# A nanobody on the sheet and helix of a DRBM domain

The binder covered the exposed strands of a DRBM domain-containing protein from Marasmiineae, along with the adjoining face of a helix near its C-terminus. It was a 121-residue nanobody (VHH) that used all three CDRs and part of its framework.

Target sequence: MPANNANNVGTSGLNNYLQGKNRLDAVSWVESRSGPPNDPTWTMTCKIDGEVRGIGTGSQKHVAKDAAANQVLAYLKG

Starting nanobody: EVQLVESGGGLVQPGGSLRLSCAASGRTFGISLNGWFRQAPGKGRELVASILYDRSNTYYPDSVEGRFTISRDNAKRMVYLQMNSLRAEDTAVYYCAAVVDEPDGSVSIYWGQGTQVTVSS

Predicted structure:
């Protein structure tokens, strides 16, 4: 199976979608971390126009960010 | 400020159903989004459902779409997760989350203590 087009999913997909609409300025991110230092949970929250639209978690920031971006993509395309 | 208490976990057979409940108390004003997450042993915590506070959008990852349904009853300050067609890989501690958009632009995330779901034959 060919690799998924990274431009359609995750953070890259969200940025591409917003850039195509001239709305990159609408997105902002808030990060937080919880749990013990040797087993942290990163949480990334994505806002569109200052309103929370997605939340993701992961063992690394990029994983959490991609999960949140997928939610926001679904919101924007719905 | 926001306290969340999950309930409804337990032992269930593969193919079975459970309904998780999350009771919110304390200050519930300012919640932007509710979510259900799960964490299996040795794995990271992952989102399995989210709902915007105004109920305009729900989201499910592919692994649970069609089997899990999040809902909210604002009058009762309850968030629910209906889990159908359960499988062994759904075994995890399930956490309710509330995301609050604070006046200063920061975000506060509140978690419950979790409820165990075990799917075993």
């Amino acid at each position: 199976m060919p690799a998924n087009n990274a431009n359609n999913v995750g953070t890259s997909g969200l940025n591409n979608y917003l850039q195509g609409k001239n709305r990159l300025d609408a997105v902002s991110w808030v990060e937080s971390r919880s749990g013990p230092p040797n087993d942290p949970t990163w949480t990334m929250t994505c806002k569109i126009d200052g309103e929370v639209r997605g939340i993701g978690t992961g063992s690394q920031k990029h994983v959490a960010k991609d999960a949140a971006a997928n939610q926001v993509l679904a919101y924007l395309k719905g | 400020e926001v306290q969340l208490v999950e309930s409804g976990g337990g032992l269930v057979q593969p193919g079975g159903s459970l309904r998780l409940s999350c009771a919110a108390s304390g200050r519930t004003f300012g919640i932007s989004l509710n979510g259900w997450f799960r964490q299996a042993p040795g794995k990271g915590r992952e989102l399995v459902a989210s709902i915007l506070y105004d109920r305009s959008n729900t989201y499910y990852p592919d692994s649970v779409e069609g089997r899990f349904t999040i809902s909210r009853d604002n009058a009762k300050r309850m968030v629910y997760l209906q889990m159908n067609s359960l499988r062994a890989e759904d075994t995890a501690v399930y956490y309710c989350a509330a995301v609050v958009d604070e006046p200063d632009g920061s975000v506060s995330i509140y978690w419950g203590q979790g409820t165990q779901v075990t799917v075993s034959s």

All structures and outcomes here came from model predictions, and none was measured experimentally. Numbering runs sequentially along each chain, without an antibody scheme. Mutations were always in the binder, and each mutant was built on and compared with the best design so far.

## The helix end and the strand contacts

The first mutant was N57R+P103G+D104E. N57 in CDR2 had rested on target Y75, while the two CDR3 residues had no stable partner. The calculation favored it, and it became the best design so far. R57 kept the packing and added a hydrogen bond to the backbone of Y75, plausibly thanks to its longer reach. G103 and E104 remained unengaged, though their contribution could not be excluded.

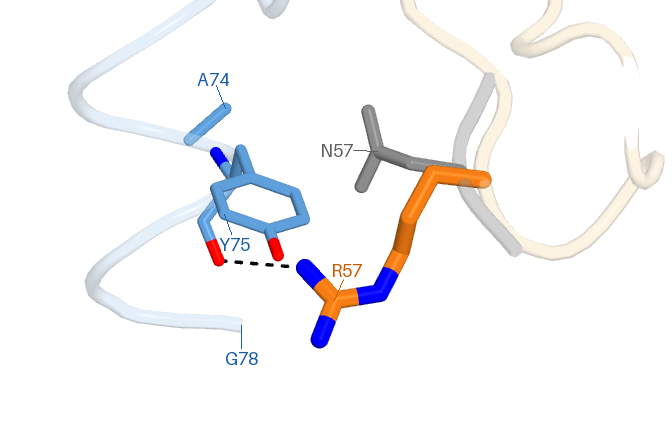
N57R near target A74, Y75 and G78, with the old side chain gray, the new one orange and target residues blue. Throughout, dashed lines are the polar contacts of just the one model drawn; the text counts only contacts that most of the models share.

S32A+S106E+I109T changed a CDR1 contact with target V52, a serine grazing target V30 and K47, and an isoleucine lying on target T43 and I55. The calculation was indifferent, so nothing was kept. A32 still met V52 and T109 still met I55, which may explain the tolerance, although binder D101 lost its salt bridge to K47.

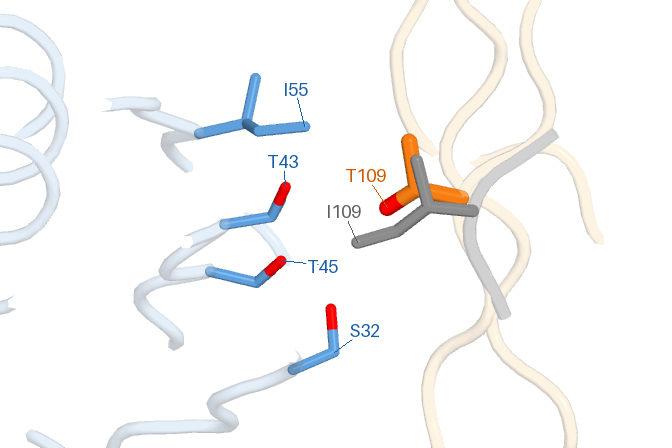
I109T beside target S32, T43, T45 and I55.

In L33S+G105L+S106V, the leucine had covered target V52 and I55, and the other two had brushed target V30 and K47. This mutant was strongly disfavored and yielded no reliable pose. Stripping a leucine from a hydrophobic patch was one possible cause.

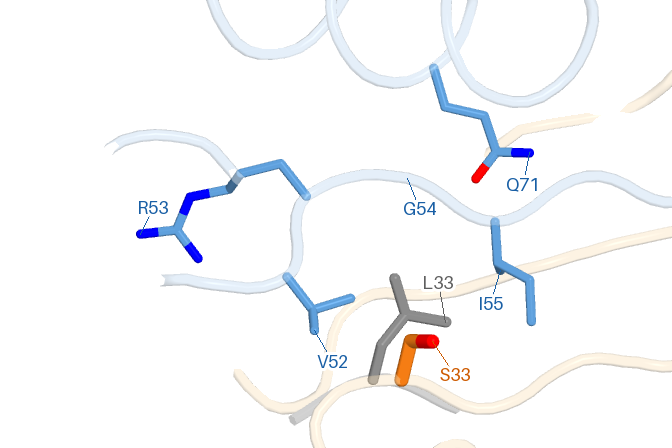
L33S with target V52, R53, G54, I55 and Q71.

L52R+Y59W replaced a leucine lying against target R53 and Y75 and a tyrosine spanning target N70, Q71 and A74. The calculation disfavored it heavily. R52 gained a salt bridge to target E51 and a hydrogen bond to the V52 backbone, but sat close to the like charge of R53. W59 retained only Q71. Repulsion and reduced helix coverage may have outweighed the new bonds.

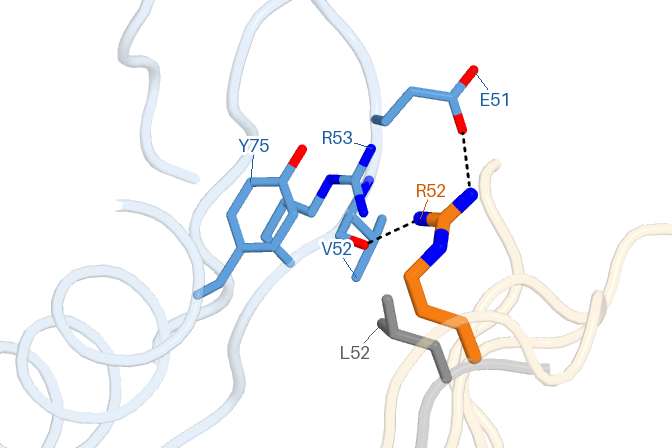
L52R among target E51, V52, R53 and Y75.

G105N+S106E altered the two CDR3 residues that skimmed target V30 and K47. It was neither favored nor disfavored, and was set aside. Both new side chains stayed marginal, probably too peripheral to matter much.

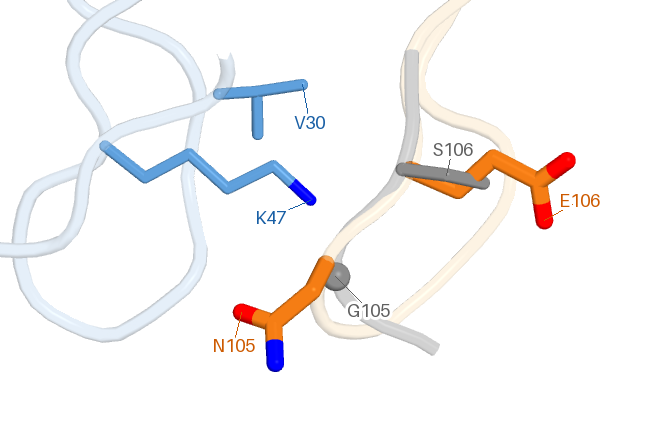
G105N and S106E near target V30 and K47.

S32I+Y59R+D101S changed the serine on target V52, the tyrosine on the helix and the aspartate paired with target K47. The calculation came out strongly against it, and no dependable pose emerged. Losing an aromatic contact and a salt bridge together may have been too much.

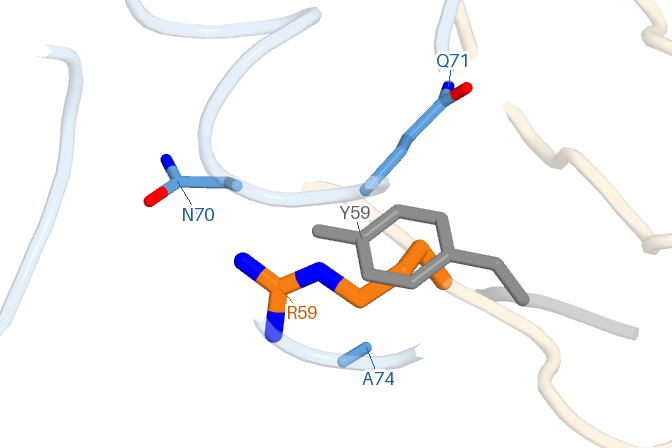
Y59R with target N70, Q71 and A74.

## Around target R53 and Y75

In D54E+G105Y+I109T, the aspartate had lacked a steady partner, the glycine had grazed target V30 and K47, and the isoleucine had packed on target T43 and I55. Favored by the calculation, this became the best design so far. E54 formed a salt bridge with target R53 and a hydrogen bond with Y75, presumably because glutamate reaches farther. Y105 settled on target S28, and binder G103 and S106 made backbone hydrogen bonds to K47. T109 touched only lightly, so the gain probably arose elsewhere.

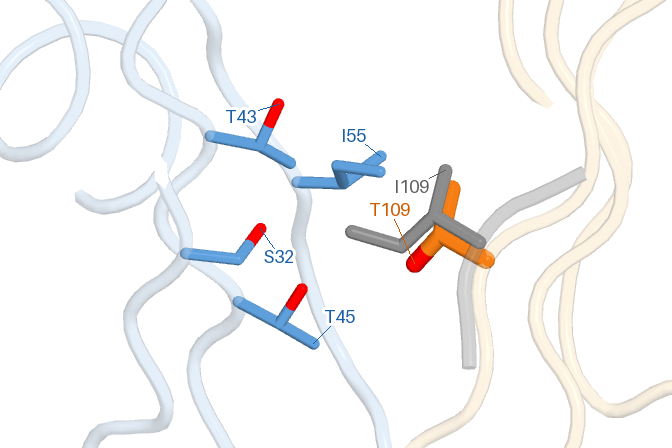
I109T with target S32, T43, T45 and I55.

L52T+Y105H exchanged the leucine on target R53 and Y75 and the tyrosine on target S28. The calculation disfavored the pair. T52 reached only Y75, H105 merely brushed target V30 and K47, and binder E54 lost its hydrogen bond. Threonine may have been too short to span the gap.

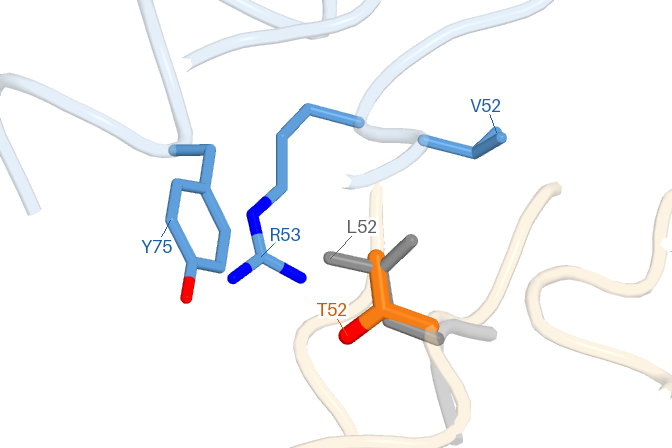
L52T beside target V52, R53 and Y75.

S32F+R57I+V99Y involved the serine on target V52, the arginine bonded to target Y75 and the valine on target V52 and I55. It was sharply disfavored, with no trustworthy pose. Two new rings may have crowded V52, and isoleucine could not supply arginine's side-chain hydrogen bond.

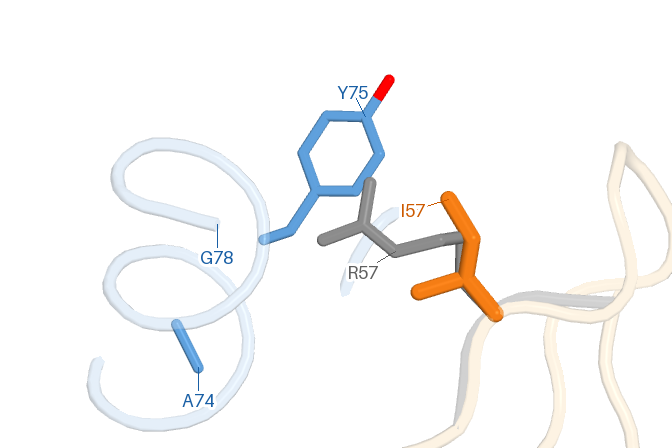
R57I laid onto the earlier design's pose, with target A74, Y75 and G78.

S32R+Y59R put arginines where serine had met target V52 and tyrosine had met target N70, Q71 and A74. The calculation disfavored this by a wide margin. Both arginines still packed, but R59 missed N70, and binder E54 and R57 lost their hydrogen bonds to Y75. The long, charged side chains may have unsettled CDR2.

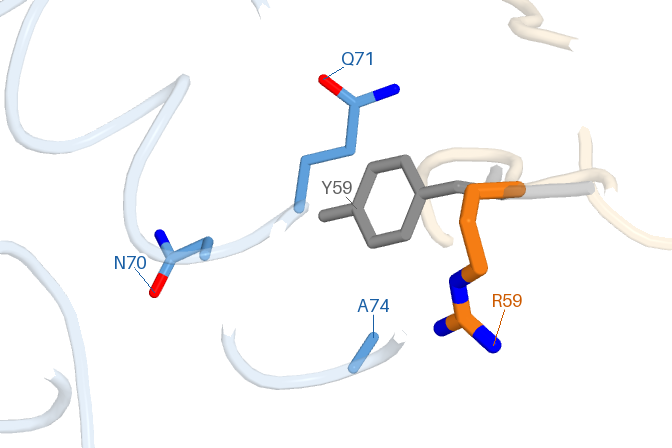
Y59R against target N70, Q71 and A74.

L33K+E54R+S106R changed the leucine over target V52, G54 and I55, the glutamate bound to target R53 and Y75, and a serine whose backbone bonded to target K47. It was heavily disfavored. R106 kept that bond, but R54 lost both partners and K33 lay on the hydrophobic patch and R53. Added positive charge likely suited neither the patch nor its basic neighbors.

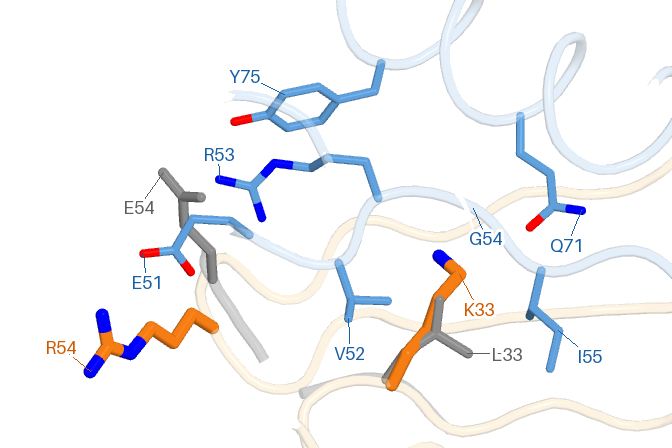
L33K and E54R with target E51, V52, R53, G54, I55, Q71 and Y75.

E54D+Y105N+S106E altered the same glutamate and serine, plus the tyrosine on target S28. The calculation disfavored it. D54 had no steady contact, N105 barely reached the target, and E106 lost the backbone bond to target K47. The result again suggested that aspartate was too short at 54.

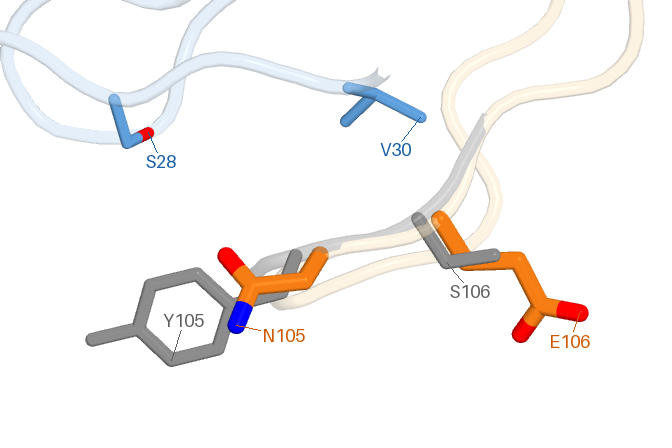
Y105N and S106E near target S28 and V30.

## The hydrophobic patch and its flanks

S50L+S106L replaced a serine grazing target Q71 and the serine bonded to target K47. The calculation showed no preference, and neither mutation was carried forward. L50 packed on Q71 while L106 gave up the backbone bond, so the effects may have cancelled or both been small.

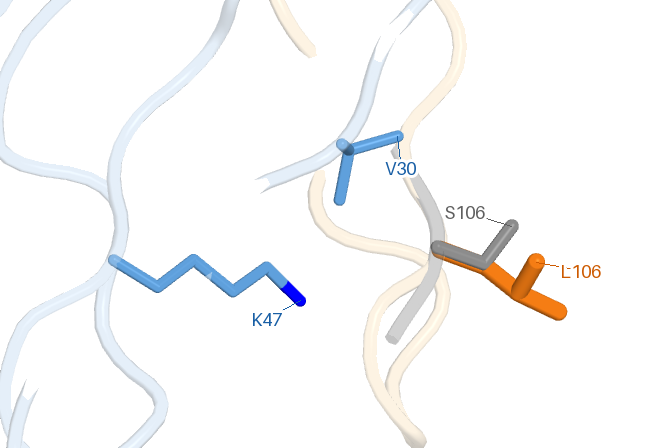
S106L near target V30 and K47.

L52I+V99F changed the leucine on target R53 and Y75 and the valine on target V52 and I55. This pair was strongly disfavored. I52 kept both partners, but F99 held only I55. Binder L33 and F37 lost some packing and E54 lost its hydrogen bond, suggesting that the ring was too bulky for the site.

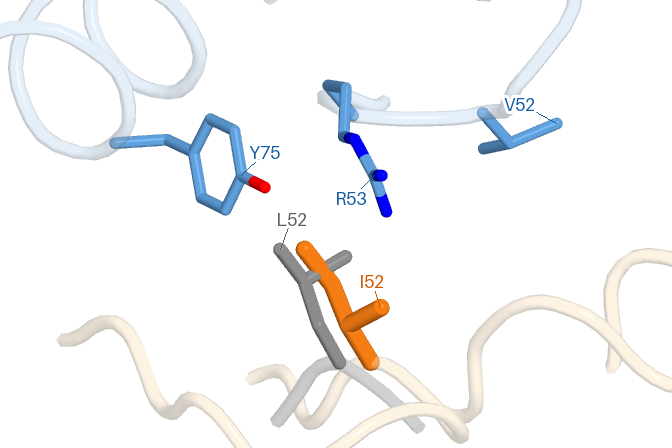
L52I with target V52, R53 and Y75.

E54V+R57A+Y59S shortened three CDR2 side chains that had bound target R53, Y75 and the helix around Q71. It was disfavored by the calculation. V54 packed on Y75, A57 hardly touched it, and S59 kept only Q71. Binder R55 took over the bond to the Y75 backbone, perhaps softening the loss.

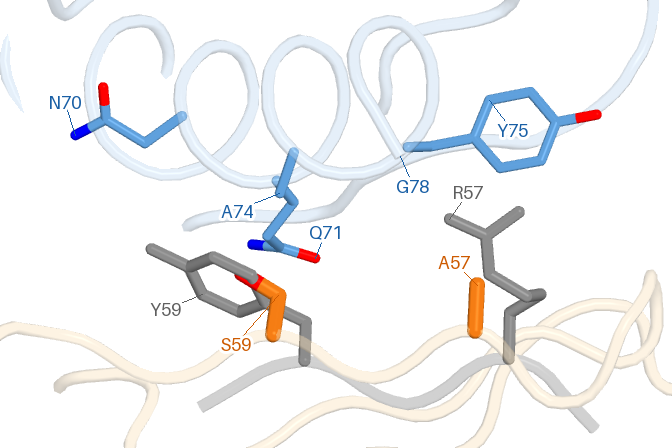
Y59S and R57A beside target N70, Q71, A74, Y75 and G78.

Y59Q+Y105F+T109Y altered the tyrosines on the helix and on target S28, and a threonine skimming target T45 and I55. The calculation strongly disfavored it. Y109 packed broadly and hydrogen-bonded to T45, and Q59 bonded to the backbone of target Q71. These gains did not explain the outcome, though Q59 covered less helix, F105 made only glancing contact and binder W111 left target T57.

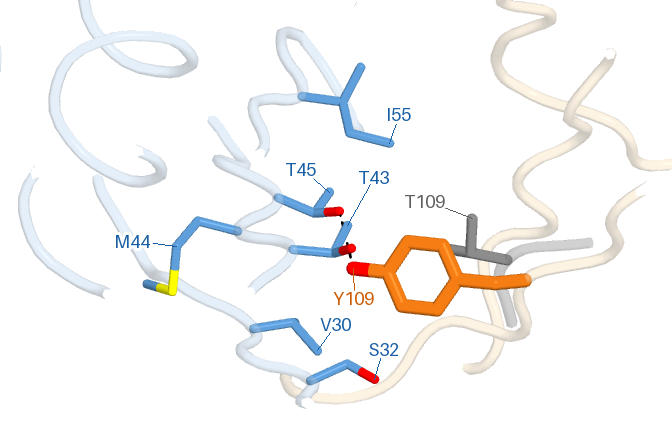
T109Y among target V30, S32, T43, M44, T45 and I55.

V99L+Y105H changed the valine on target V52 and I55 and the tyrosine on target S28. The calculation favored this mutant, making it the best design so far. L99 kept both partners, while H105 touched only lightly. The framework contacts rearranged, with binder R45 and L47 forming backbone hydrogen bonds to target S34 and T57, respectively, as CDR1 and F37 lost some packing. Y105H had also appeared in a disfavored mutant, so leucine's better fit was the likelier explanation, though it was not isolated.

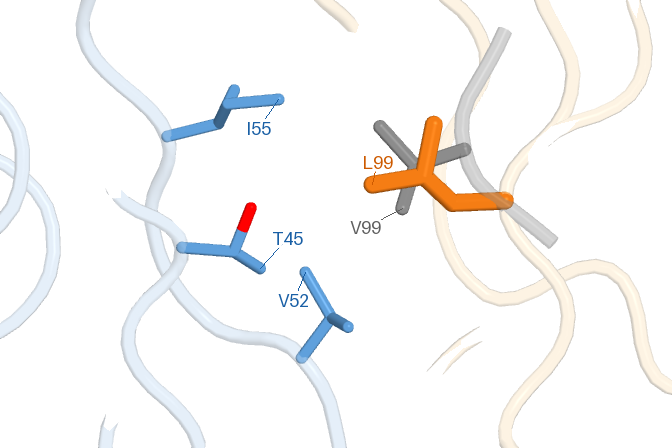
V99L with target T45, V52 and I55.

E54P+R57G+V107I replaced residues then packing on target Y75, on A74 and Y75, and on V30, respectively. It was disfavored by a large margin. The pose shifted, P54 and G57 had no stable contacts, and the new framework bonds disappeared. I107 additionally reached target T45 and K47, apparently too little to offset the loss at the helix end.

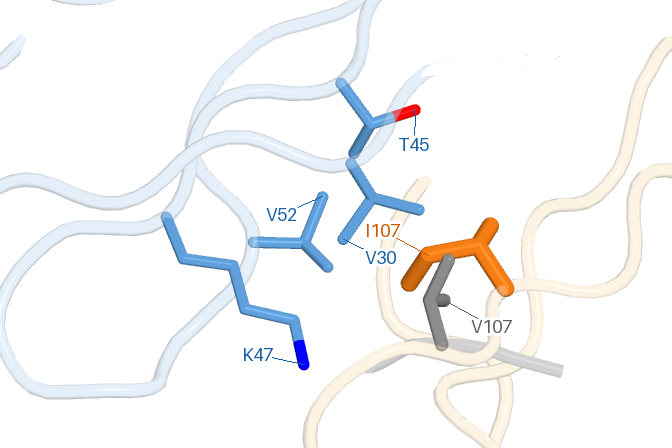
V107I beside target V30, T45, K47 and V52.

## What the target wants from a binder

The best design overall was the V99L+Y105H mutant, which carried D54E+N57R+V99L+P103G+D104E+G105H+I109T relative to the start. The calculation strongly favored it over the starting nanobody, and its predicted interface was confident.

Final nanobody: EVQLVESGGGLVQPGGSLRLSCAASGRTFGISLNGWFRQAPGKGRELVASILYERSRTYYPDSVEGRFTISRDNAKRMVYLQMNSLRAEDTAVYYCAALVDEGEHSVSTYWGQGTQVTVSS

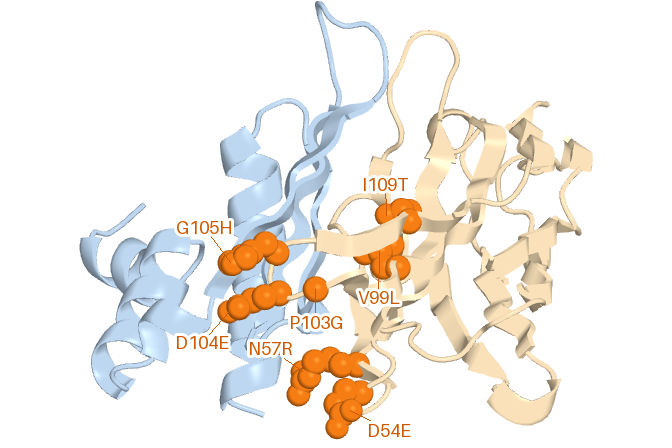
The final complex, with the target pale blue, the binder pale orange and side chains that differ from the start as orange spheres.

The predictions favored aliphatic side chains over target V52 and I55, with leucines at binder 33 and 99, flanked by binder L52 on target R53 and V107 on target V30. At the helix, they favored long polar side chains around target Y75 (binder E54, R55 and R57) and tyrosine at binder 59 against target Q71. E54 ended up packing on Y75 without its earlier salt bridge. Target K47 was held by binder D101 and the CDR3 backbone, and target S34 and T57 by the framework.

Binder 106 tolerated some substitutions, as did 50 in its one test. Disfavored mutants included all those with an aromatic ring at 99, a large residue at 32, a polar residue at 33, a new positive charge near target R53, or any replacement of L52, Y59 or R57. Because mutations always came in groups, these were patterns to avoid rather than isolated effects.